# Reshaping a nanobody against a DUF2203 protein

The target was a DUF2203 domain-containing protein from Chloroflexota.

Target sequence: MSEKLRYFTFEQANAMVRMIRPMMAEILRLRQLILDRQPEVWPVVEKAAGNGGSREASLAAREFQRLDSLVREIQATGAVIKDINHGLVDFPAMKEEREVYLCWKYGEEEIRFWHEIDTGFASRQPWE

Starting nanobody, numbered sequentially along the chain: QVQLQESGGGLVQPGSSLRLSCAASGFPFALFSIHWVRQAPGKGPEWVSSITALGLTTNYATSVKGRFSISRDNPSKTLYLQMNSLRPEDSAVYYCARSEYDGDYDGKYEYDYRGQGTQVTVSS

This is the structural model for those sequences.
Amino acid sequence: MSEKLRYFTFEQANAMVRMIRPMMAEILRLRQLILDRQPEVWPVVEKAAGNGGSREASLAAREFQRLDSLVREIQATGAVIKDINHGLVDFPAMKEEREVYLCWKYGEEEIRFWHEIDTGFASRQPWE
Amino acid sequence: QVQLQESGGGLVQPGSSLRLSCAASGFPFALFSIHWVRQAPGKGPEWVSSITALGLTTNYATSVKGRFSISRDNPSKTLYLQMNSLRPEDSAVYYCARSEYDGDYDGKYEYDYRGQGTQVTVSS
């Protein structure tokens, strides 16, 4: 399985943010629903097999499956989800012939920042 | 309640390999991104690697890319770091960490939970 690194231009990444935004909103919602459930249902989420004998466990399993599907859908675009707690997404990009990340956090209207591949959100700099 | 416990460190020679483990409990492990962070004496914490919730994406600091491999086993709630081709500059206490807010958010190490760490020493 050979893989080709997808690089985004600034405009391509921002177009993708518009598509990703509603998916990330749903991811954050589903995560919170699972966190708000009773702790005894969490093993269903963690075991993947879902041997739930209760309606609560079955609901948690489906919520997790939907969340997982959305995460994989976003990642199939070439975007890199950095966390699903605050909705951080990085887009591989080239800046002066070196690889960087364009950085978007859920809630921001558009991408305005970048950072080095070995740093994160706190090191972001204005793209221009 | 939230617990993270690292293990697998040791004293090794340059070029050796080590596999670190982090046992997690008290939270829905699969829903969190988990990080490896290291700290050498006299230096600030250095992010090493992360693996997203669900385990679909991994990322590495440039200094370890190609040599280190992060993975997670959600059923057993265990995080791993395979460290190959170890160098003296890899010597540090290694922590697994869960973000309190955004773990790499504003340059602060605001991980909401981390373990006690495991010492890795690479020395001839």

All structures and binding effects described here were computed predictions, not measurements.

## 1. Candidate F29N, L56N

In the binder's CDR1, Phe29 hydrogen-bonded through its backbone to target Glu46, while Leu56 in CDR2 lay against target Val71, Arg72 and Gln75. Compared with the starting design, the first incumbent, the binder carrying F29N and L56N showed essentially no change in predicted affinity.

Asn29 kept the backbone bond, which needs no particular side chain. Asn56 only grazed the target, suggesting that the leucine's packing was dispensable. Neither replacement was kept.

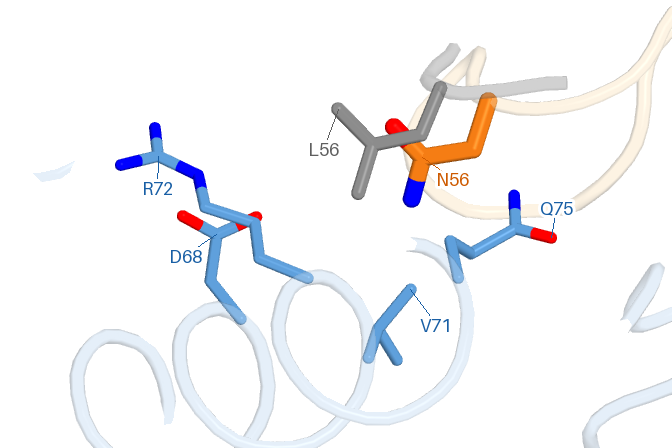
L56N beside target Asp68, Val71, Arg72 and Gln75, with the old side chain gray, the new one orange and target residues blue. The close-ups each come from a single predicted structure, whose polar contacts are dashed; the text goes by what most predictions agree on, which may be fewer bonds.

## 2. Candidate F32L, D106N

Binder Phe32 rested on target Arg31 and Leu35, and Asp106 in CDR3 brushed target Phe121 and Ala122. Once F32L and D106N were made, the modelled interaction was preserved, and the incumbent stayed.

Leu32 hardly reached target Arg31, and Asn106 remained peripheral. The aromatic ring at position 32 apparently contributed little.

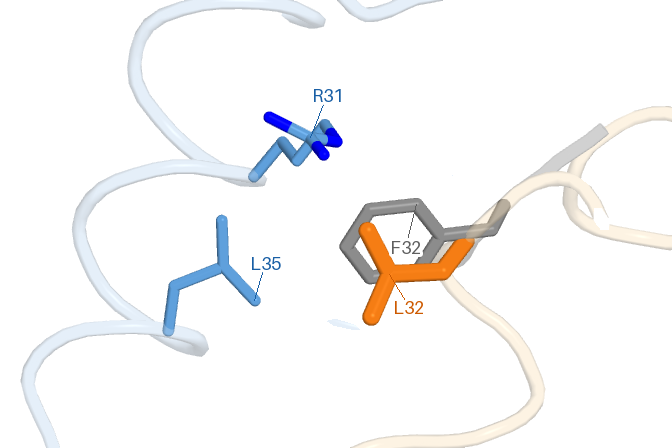
F32L beside target Arg31 and Leu35.

## 3. Candidate G26L, P28N, L31W

Binder Gly26 skimmed target Trp42, and Pro28 sat against target Leu35 and Trp42. Binder Leu31 contacted target Ile34 and Phe64 and made a backbone hydrogen bond to target Arg31. For G26L, P28N and L31W, predicted binding was far lower, and the candidate was dropped.

No reliable binding geometry emerged. Tryptophan may have been too bulky for the leucine's site, or asparagine too polar for the proline's, but the effects could not be separated.

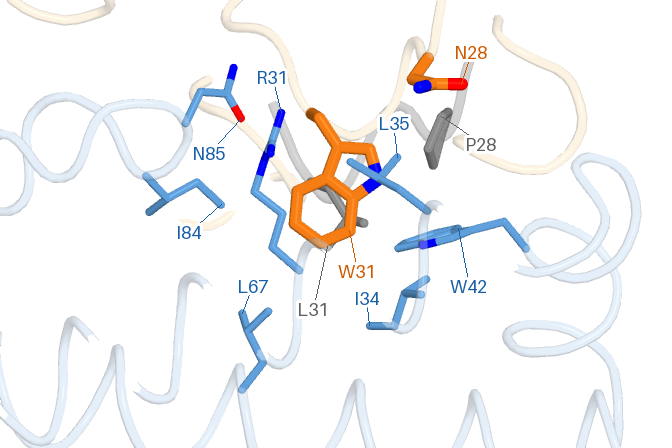
L31W and P28N with target Arg31, Ile34, Leu35 and Trp42.

## 4. Candidate T52D, L56D

Binder Thr52 leaned on target Lys82, and Leu56 on the target helix bearing Arg72. In comparison to the incumbent, the binder carrying T52D and L56D showed about the same computed affinity and was not adopted.

Asp56 formed a salt bridge with target Arg72 and a hydrogen bond to target Gln75, whereas Asp52 made no lasting contact. Lost packing at binder Ala53 and Thr57, and the cost of stripping water from charges, may have offset the new bonds.

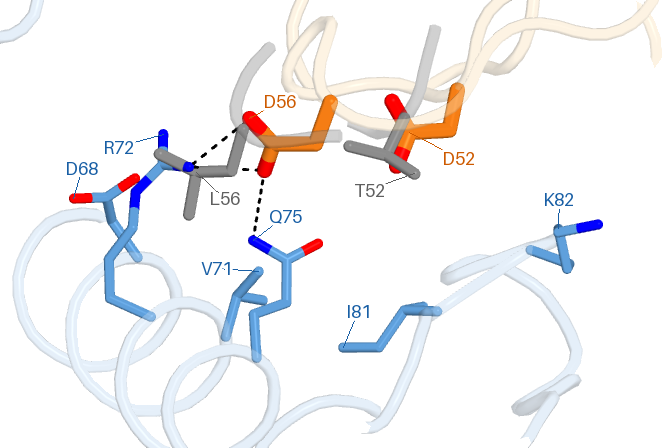
L56D and T52D near target Arg72, Gln75 and Lys82.

## 5. Candidate F29E, L31R

Binder Phe29 met target Glu46 through its backbone, and Leu31 nestled against target Ile34 and Phe64. Once F29E and L31R were made, the predicted interaction was severely undermined, and both were discarded.

The binder could not be placed with confidence. Plausibly, arginine brought charge into a hydrophobic site beside target Arg31, while glutamate approached the like-charged target Glu46.

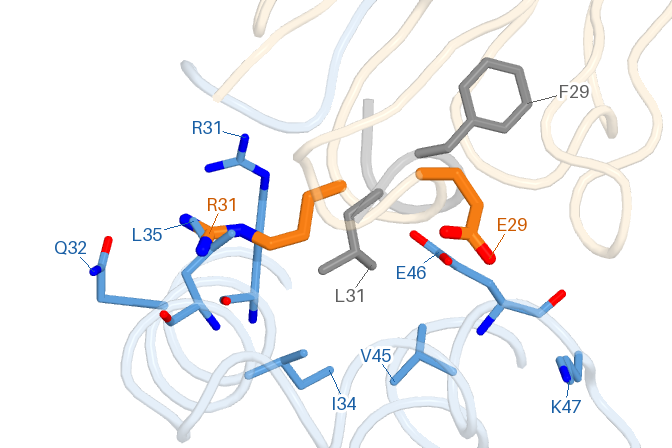
L31R and F29E, laid onto the earlier design's pose, near target Arg31, Ile34, Leu35 and Glu46.

## 6. Candidate F32W, N59L

Binder Phe32 touched target Arg31 and Leu35, and Asn59 touched target Lys82. For F32W and N59L, expected binding was steady, leaving the incumbent in place.

Both new side chains made only glancing contact. With leucine and tryptophan each tolerated, position 32 seemed insensitive to size.

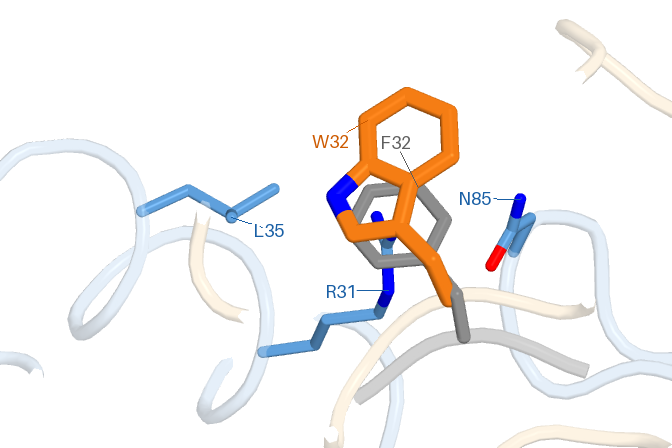
F32W beside target Arg31, Leu35 and Asn85.

## 7. Candidate A53I, Y101T, Y105V

Binder Ala53 contacted target Ile84, and Tyr101 skirted target Asp83, Asn85 and His86. Binder Tyr105 lay against target Phe121 and Lys105, hydrogen-bonding to the latter. Relative to the incumbent, the binder carrying A53I, Y101T and Y105V showed no clear change in predicted affinity and was set aside.

Ile53 and Thr101 kept their predecessors' partners, while Val105 moved to target Thr119. New bonds elsewhere, including a salt bridge from binder Glu100 to target Arg31, may have balanced the losses.

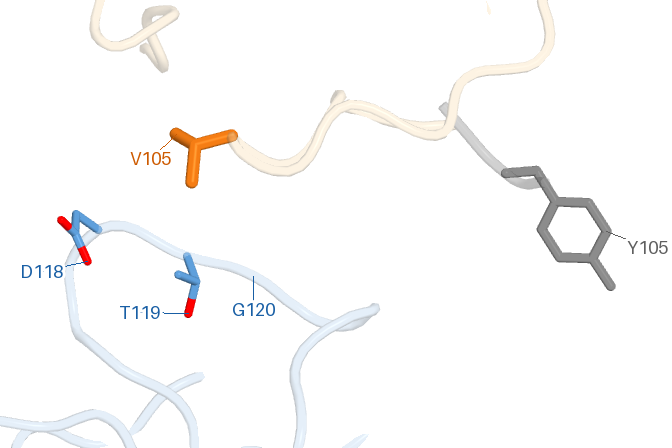
Y105V near target Asp118, Thr119 and Gly120, with the old binder laid onto the new pose.

## 8. Candidate T57Y, E100D, G107N

Binder Thr57 hydrogen-bonded to target Gln75 and touched target Val80. In CDR3, Glu100 grazed target Asn85 and His86, and Gly107 grazed target Ala122. Once T57Y, E100D and G107N were made, the modelled interaction was strengthened, and this candidate became the incumbent.

Tyr57 lay against target Lys82, whose long aliphatic stem suits an aromatic ring. Asp100 stayed marginal, and Asn107 had no stable partner. Hydrogen bonds also appeared from the binder's Ala30 backbone to target Glu46 and from binder Thr52 to the target's Lys82 backbone. The tyrosine was a plausible contributor, though it was not tested alone.

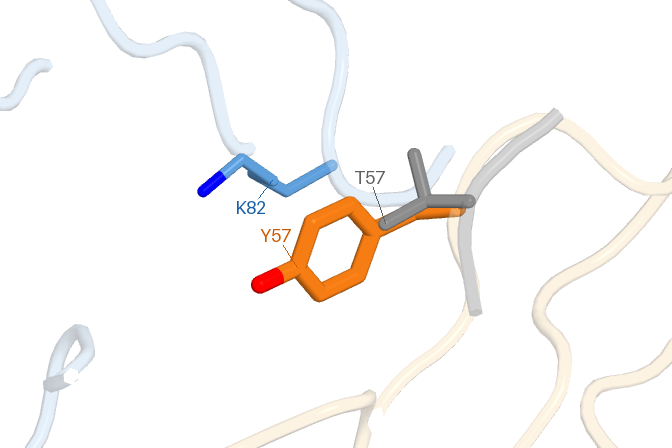
T57Y beside target Lys82, with the old binder laid onto the new pose.

## 9. Candidate A53W, Y57E, D102V

Binder Ala53 met target Ile84, Tyr57 met target Lys82, and Asp102 now only brushed target His86. For A53W, Y57E and D102V, computed binding was lower, so none was retained.

Trp53 spread over target Val71, Ile81, Asp83 and Ile84, Glu57 formed a salt bridge with target Lys82, and Val102 reached target Asp83. However, binder Thr52 lost its hydrogen bond and Leu54 left target Ile84. Crowding by tryptophan or removal of the tyrosine ring may have outweighed the added contacts.

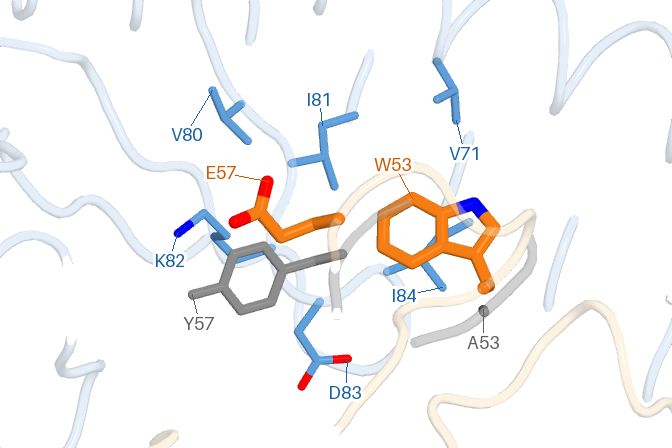
A53W and Y57E among target Val71, Ile81, Lys82, Asp83 and Ile84.

## 10. Candidate F32Y, L54P, Y57A

Binder Phe32 rested on target Leu35, Leu54 on target Phe64 and Ile84, and Tyr57 on target Lys82. Compared with the incumbent, the binder carrying F32Y, L54P and Y57A showed a loss of predicted affinity and was rejected.

The binder shifted, with Pro54 against target Val71 and both Tyr32 and Ala57 scarcely engaged. Shrinking the CDR2 side chains probably cost hydrophobic packing, and proline may also have constrained the loop.

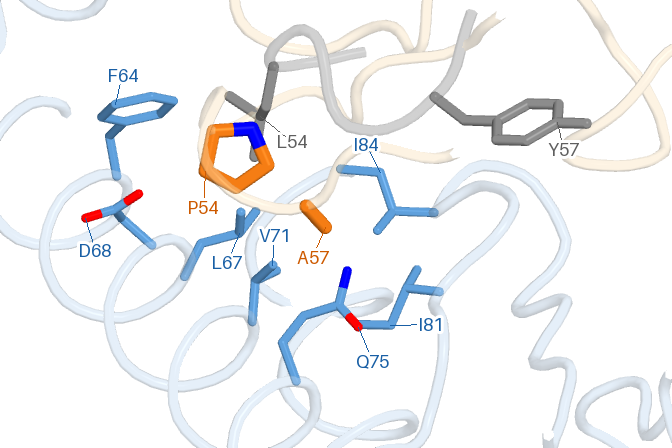
L54P and Y57A near target Phe64, Val71, Gln75, Ile81 and Ile84.

## 11. Candidate T52Q, Y57A, D100S

Binder Thr52 and Tyr57 both contacted target Lys82, the threonine bonding to its backbone, while Asp100 skimmed target Asn85 and His86. Once T52Q, Y57A and D100S were made, the predicted interaction was weakened, and the incumbent stood.

Gln52 lost the hydrogen bond, and neither Ala57 nor Ser100 held a contact. A looser hold around target Lys82 was the likely cause.

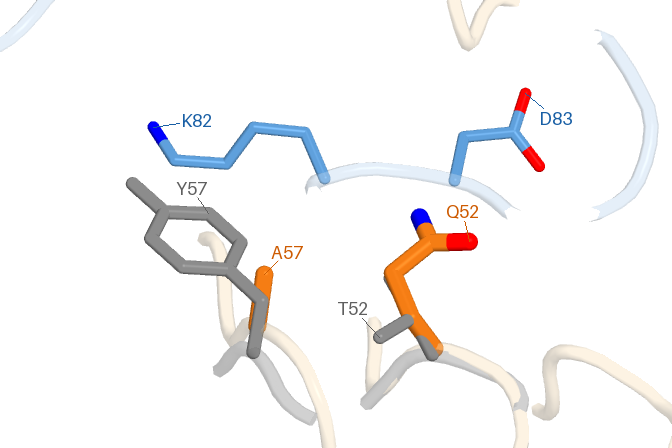
T52Q and Y57A beside target Lys82 and Asp83.

## 12. Candidate A30D, G103Q

Binder Ala30 bonded through its backbone to target Glu46, whereas Gly103 had no consistent partner. For A30D and G103Q, modelled binding was much lower, and both were dropped.

The prediction gave no trustworthy complex. Aspartate would be poorly suited between the target's acidic Glu46 and hydrophobic Phe64, although an effect of glutamine on CDR3 could not be excluded.

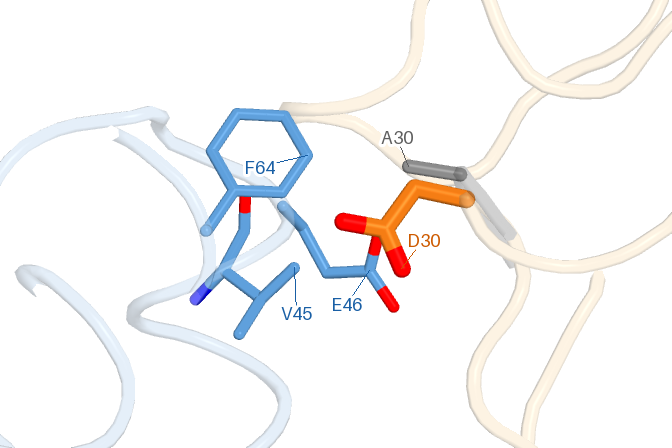
A30D, laid onto the earlier design's pose, near target Val45, Glu46 and Phe64.

## 13. Candidate L31Y, A53M, Y105D

Binder Leu31 sat among target Arg31, Ile34 and Phe64, Ala53 touched target Ile84, and Tyr105 just reached target Phe121. Against the incumbent, the binder carrying L31Y, A53M and Y105D showed a large loss of expected affinity and was discarded.

There was no dependable structure to inspect. Tryptophan, arginine and now tyrosine at position 31 had each accompanied this result, suggesting a site sized for leucine, though other replacements were always present.

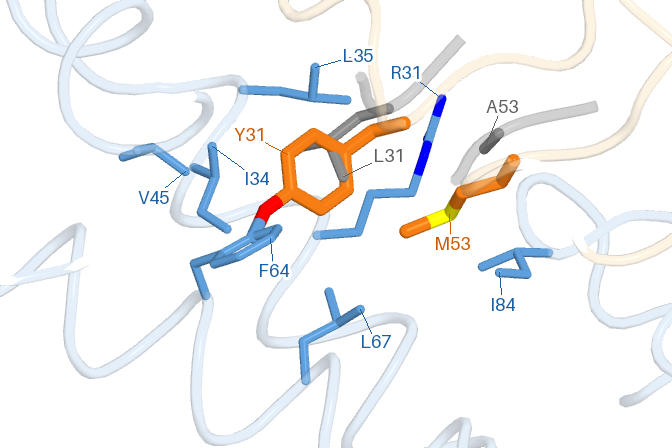
L31Y and A53M with target Arg31, Ile34, Phe64 and Ile84.

## 14. Candidate P28F, L54F

Binder Pro28 lay on target Leu35 and Trp42, and Leu54 on target Phe64 and Ile84. Once P28F and L54F were made, the computed interaction was strengthened, and both entered the incumbent.

Phe28 reached across target Ile34, Trp42, Val45, Glu46 and Phe64. Phe54 kept the leucine's partners and added target Leu67, Asp68 and Val71. The rings probably filled this largely hydrophobic helical surface more completely, together outweighing the hydrogen bonds lost at binder Leu31 and Thr52.

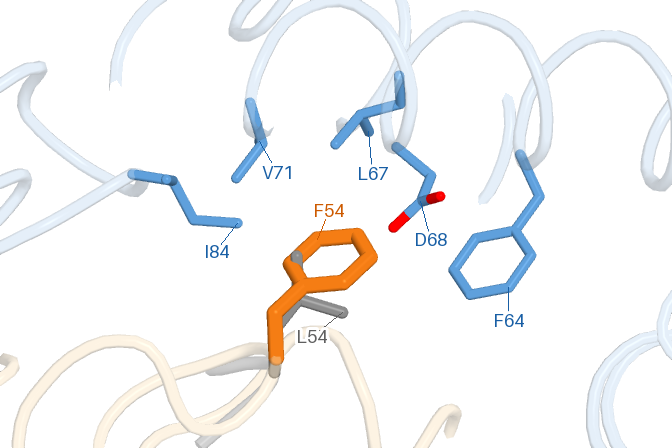
L54F among target Phe64, Leu67, Asp68, Val71 and Ile84.

## 15. Candidate F28P, Y57T, Y101K

Binder Phe28 covered the patch around target Trp42, Tyr57 contacted target Val80 and Lys82, and Tyr101 leaned on target His86. For F28P, Y57T and Y101K, predicted binding was lower, and the incumbent remained.

Pro28 reached only target Leu35 and Trp42, and Lys101 hardly met target His86. Thr57 still touched target Lys82 and bonded to the target's Ile81 backbone, but this apparently could not make up for the lost aromatic packing.

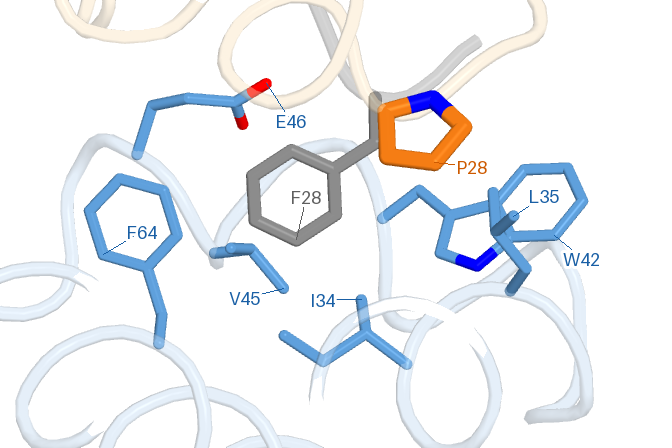
F28P among target Ile34, Leu35, Trp42, Val45, Glu46 and Phe64.

## 16. Candidate A30V, G103V, Y109V

Binder Ala30 touched target Phe64, while Gly103 and Tyr109 made no persistent contact. In comparison to the incumbent, the binder carrying A30V, G103V and Y109V showed a gain in predicted affinity, and all were carried forward.

Val30 stayed on target Phe64, and the other valines found no stable partner. Elsewhere, binder Lys77 gained a salt bridge with target Glu46, and binder Tyr105 reached target Leu88. A snugger fit at position 30 or a reshaped CDR3 was possible, but the contacts did not settle the cause.

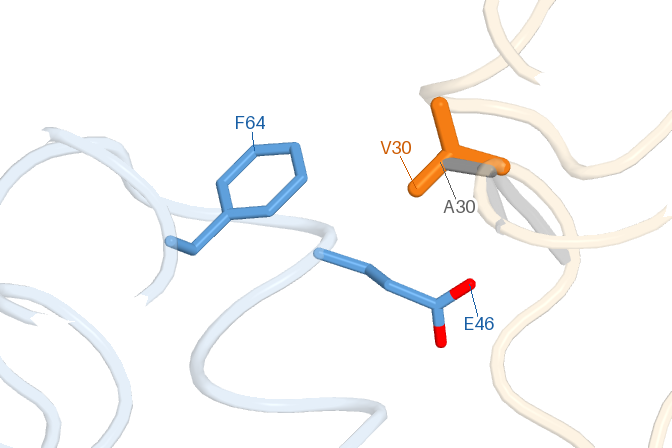
A30V beside target Glu46 and Phe64.

## 17. Candidate G26D, F28N, D100Y

Binder Gly26 grazed target Trp42, Phe28 filled the adjoining hydrophobic patch, and Asp100 made a backbone hydrogen bond to target Asn85. Once G26D, F28N and D100Y were made, the modelled interaction was badly undermined, and the candidate was rejected.

Asn28 retained only target Trp42, Asp26 held no contact, and Tyr100 lost the backbone bond. Putting a small polar amide in place of the ring at position 28 was probably a major cost.

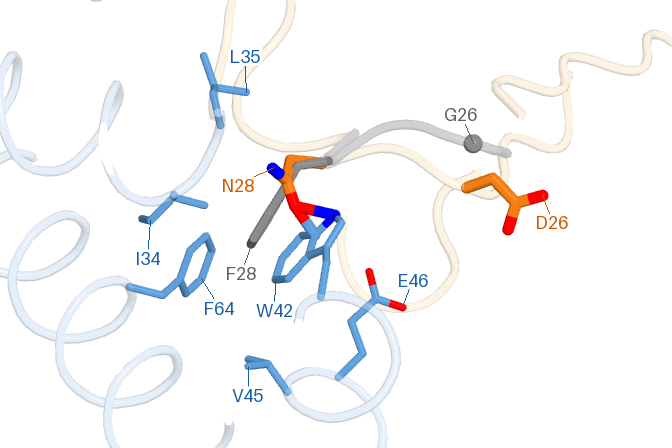
F28N and G26D near target Ile34, Trp42, Val45, Glu46 and Phe64.

## 18. Candidate F28P, Y57T

Binder Phe28 spanned the surface around target Trp42 and Phe64, and Tyr57 lay on target Val80 and Lys82. For F28P and Y57T, which restored the starting residues, computed binding was far lower, so the incumbent was kept.

Pro28 retreated to target Leu35 and Trp42, and Thr57 made only faint contact. Salt bridges from binder Lys77 to target Glu46 and from binder Asp104 to target Lys82 also vanished. This supported the value of the aromatic pair without dividing the credit.

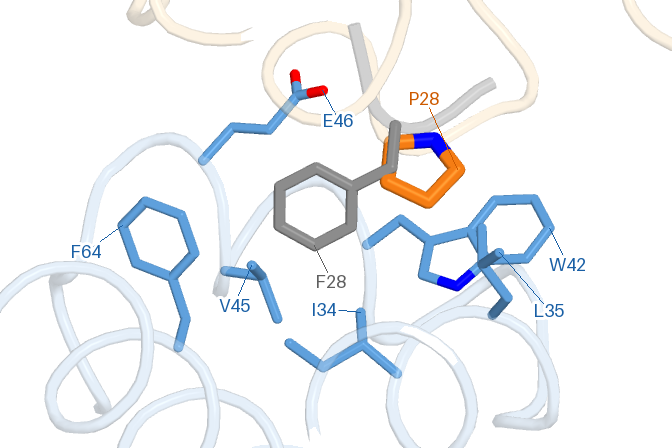
F28P beside target Ile34, Leu35, Trp42, Val45, Glu46 and Phe64.

## The resulting design and what the target favored

Candidate 16 was the best overall, with far better predicted binding than the start. It carried P28F, A30V, L54F, T57Y, E100D, G103V, G107N and Y109V.

Final sequence: QVQLQESGGGLVQPGSSLRLSCAASGFFFVLFSIHWVRQAPGKGPEWVSSITAFGLYTNYATSVKGRFSISRDNPSKTLYLQMNSLRPEDSAVYYCARSDYDVDYDNKVEYDYRGQGTQVTVSS

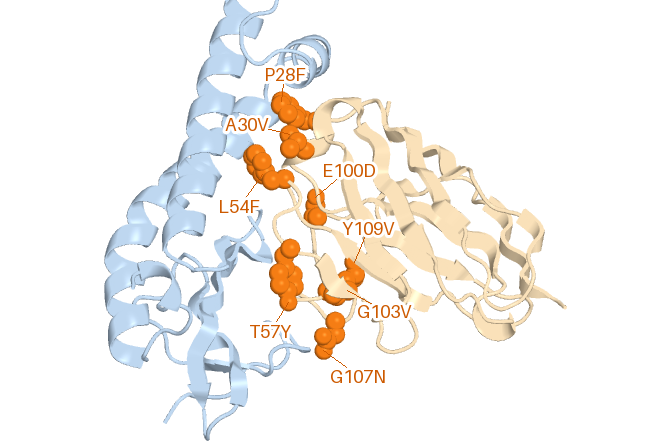
The final complex, with the target pale blue, the binder pale orange and side chains that differ from the start as orange spheres.

The predictions favored hydrophobic coverage of the target's helices around Phe64, using aromatic rings at binder positions 28 and 54, a small nonpolar residue at 30 and leucine at 31. They also favored binder Tyr57 against target Val80 and Lys82. Around this core, binder Lys77 and Asp104 paired with target Glu46 and Lys82, respectively, and binder Tyr101 and Tyr105 lay against target His86.

Binder positions 32, 56 and 59 tolerated the replacements tried, and a new salt bridge did not guarantee a predicted gain. Although replacements always came in groups, the predictions argued against bulky or charged residues at 31, an acid at 30, proline at 54, and giving up the rings at 28 and 57.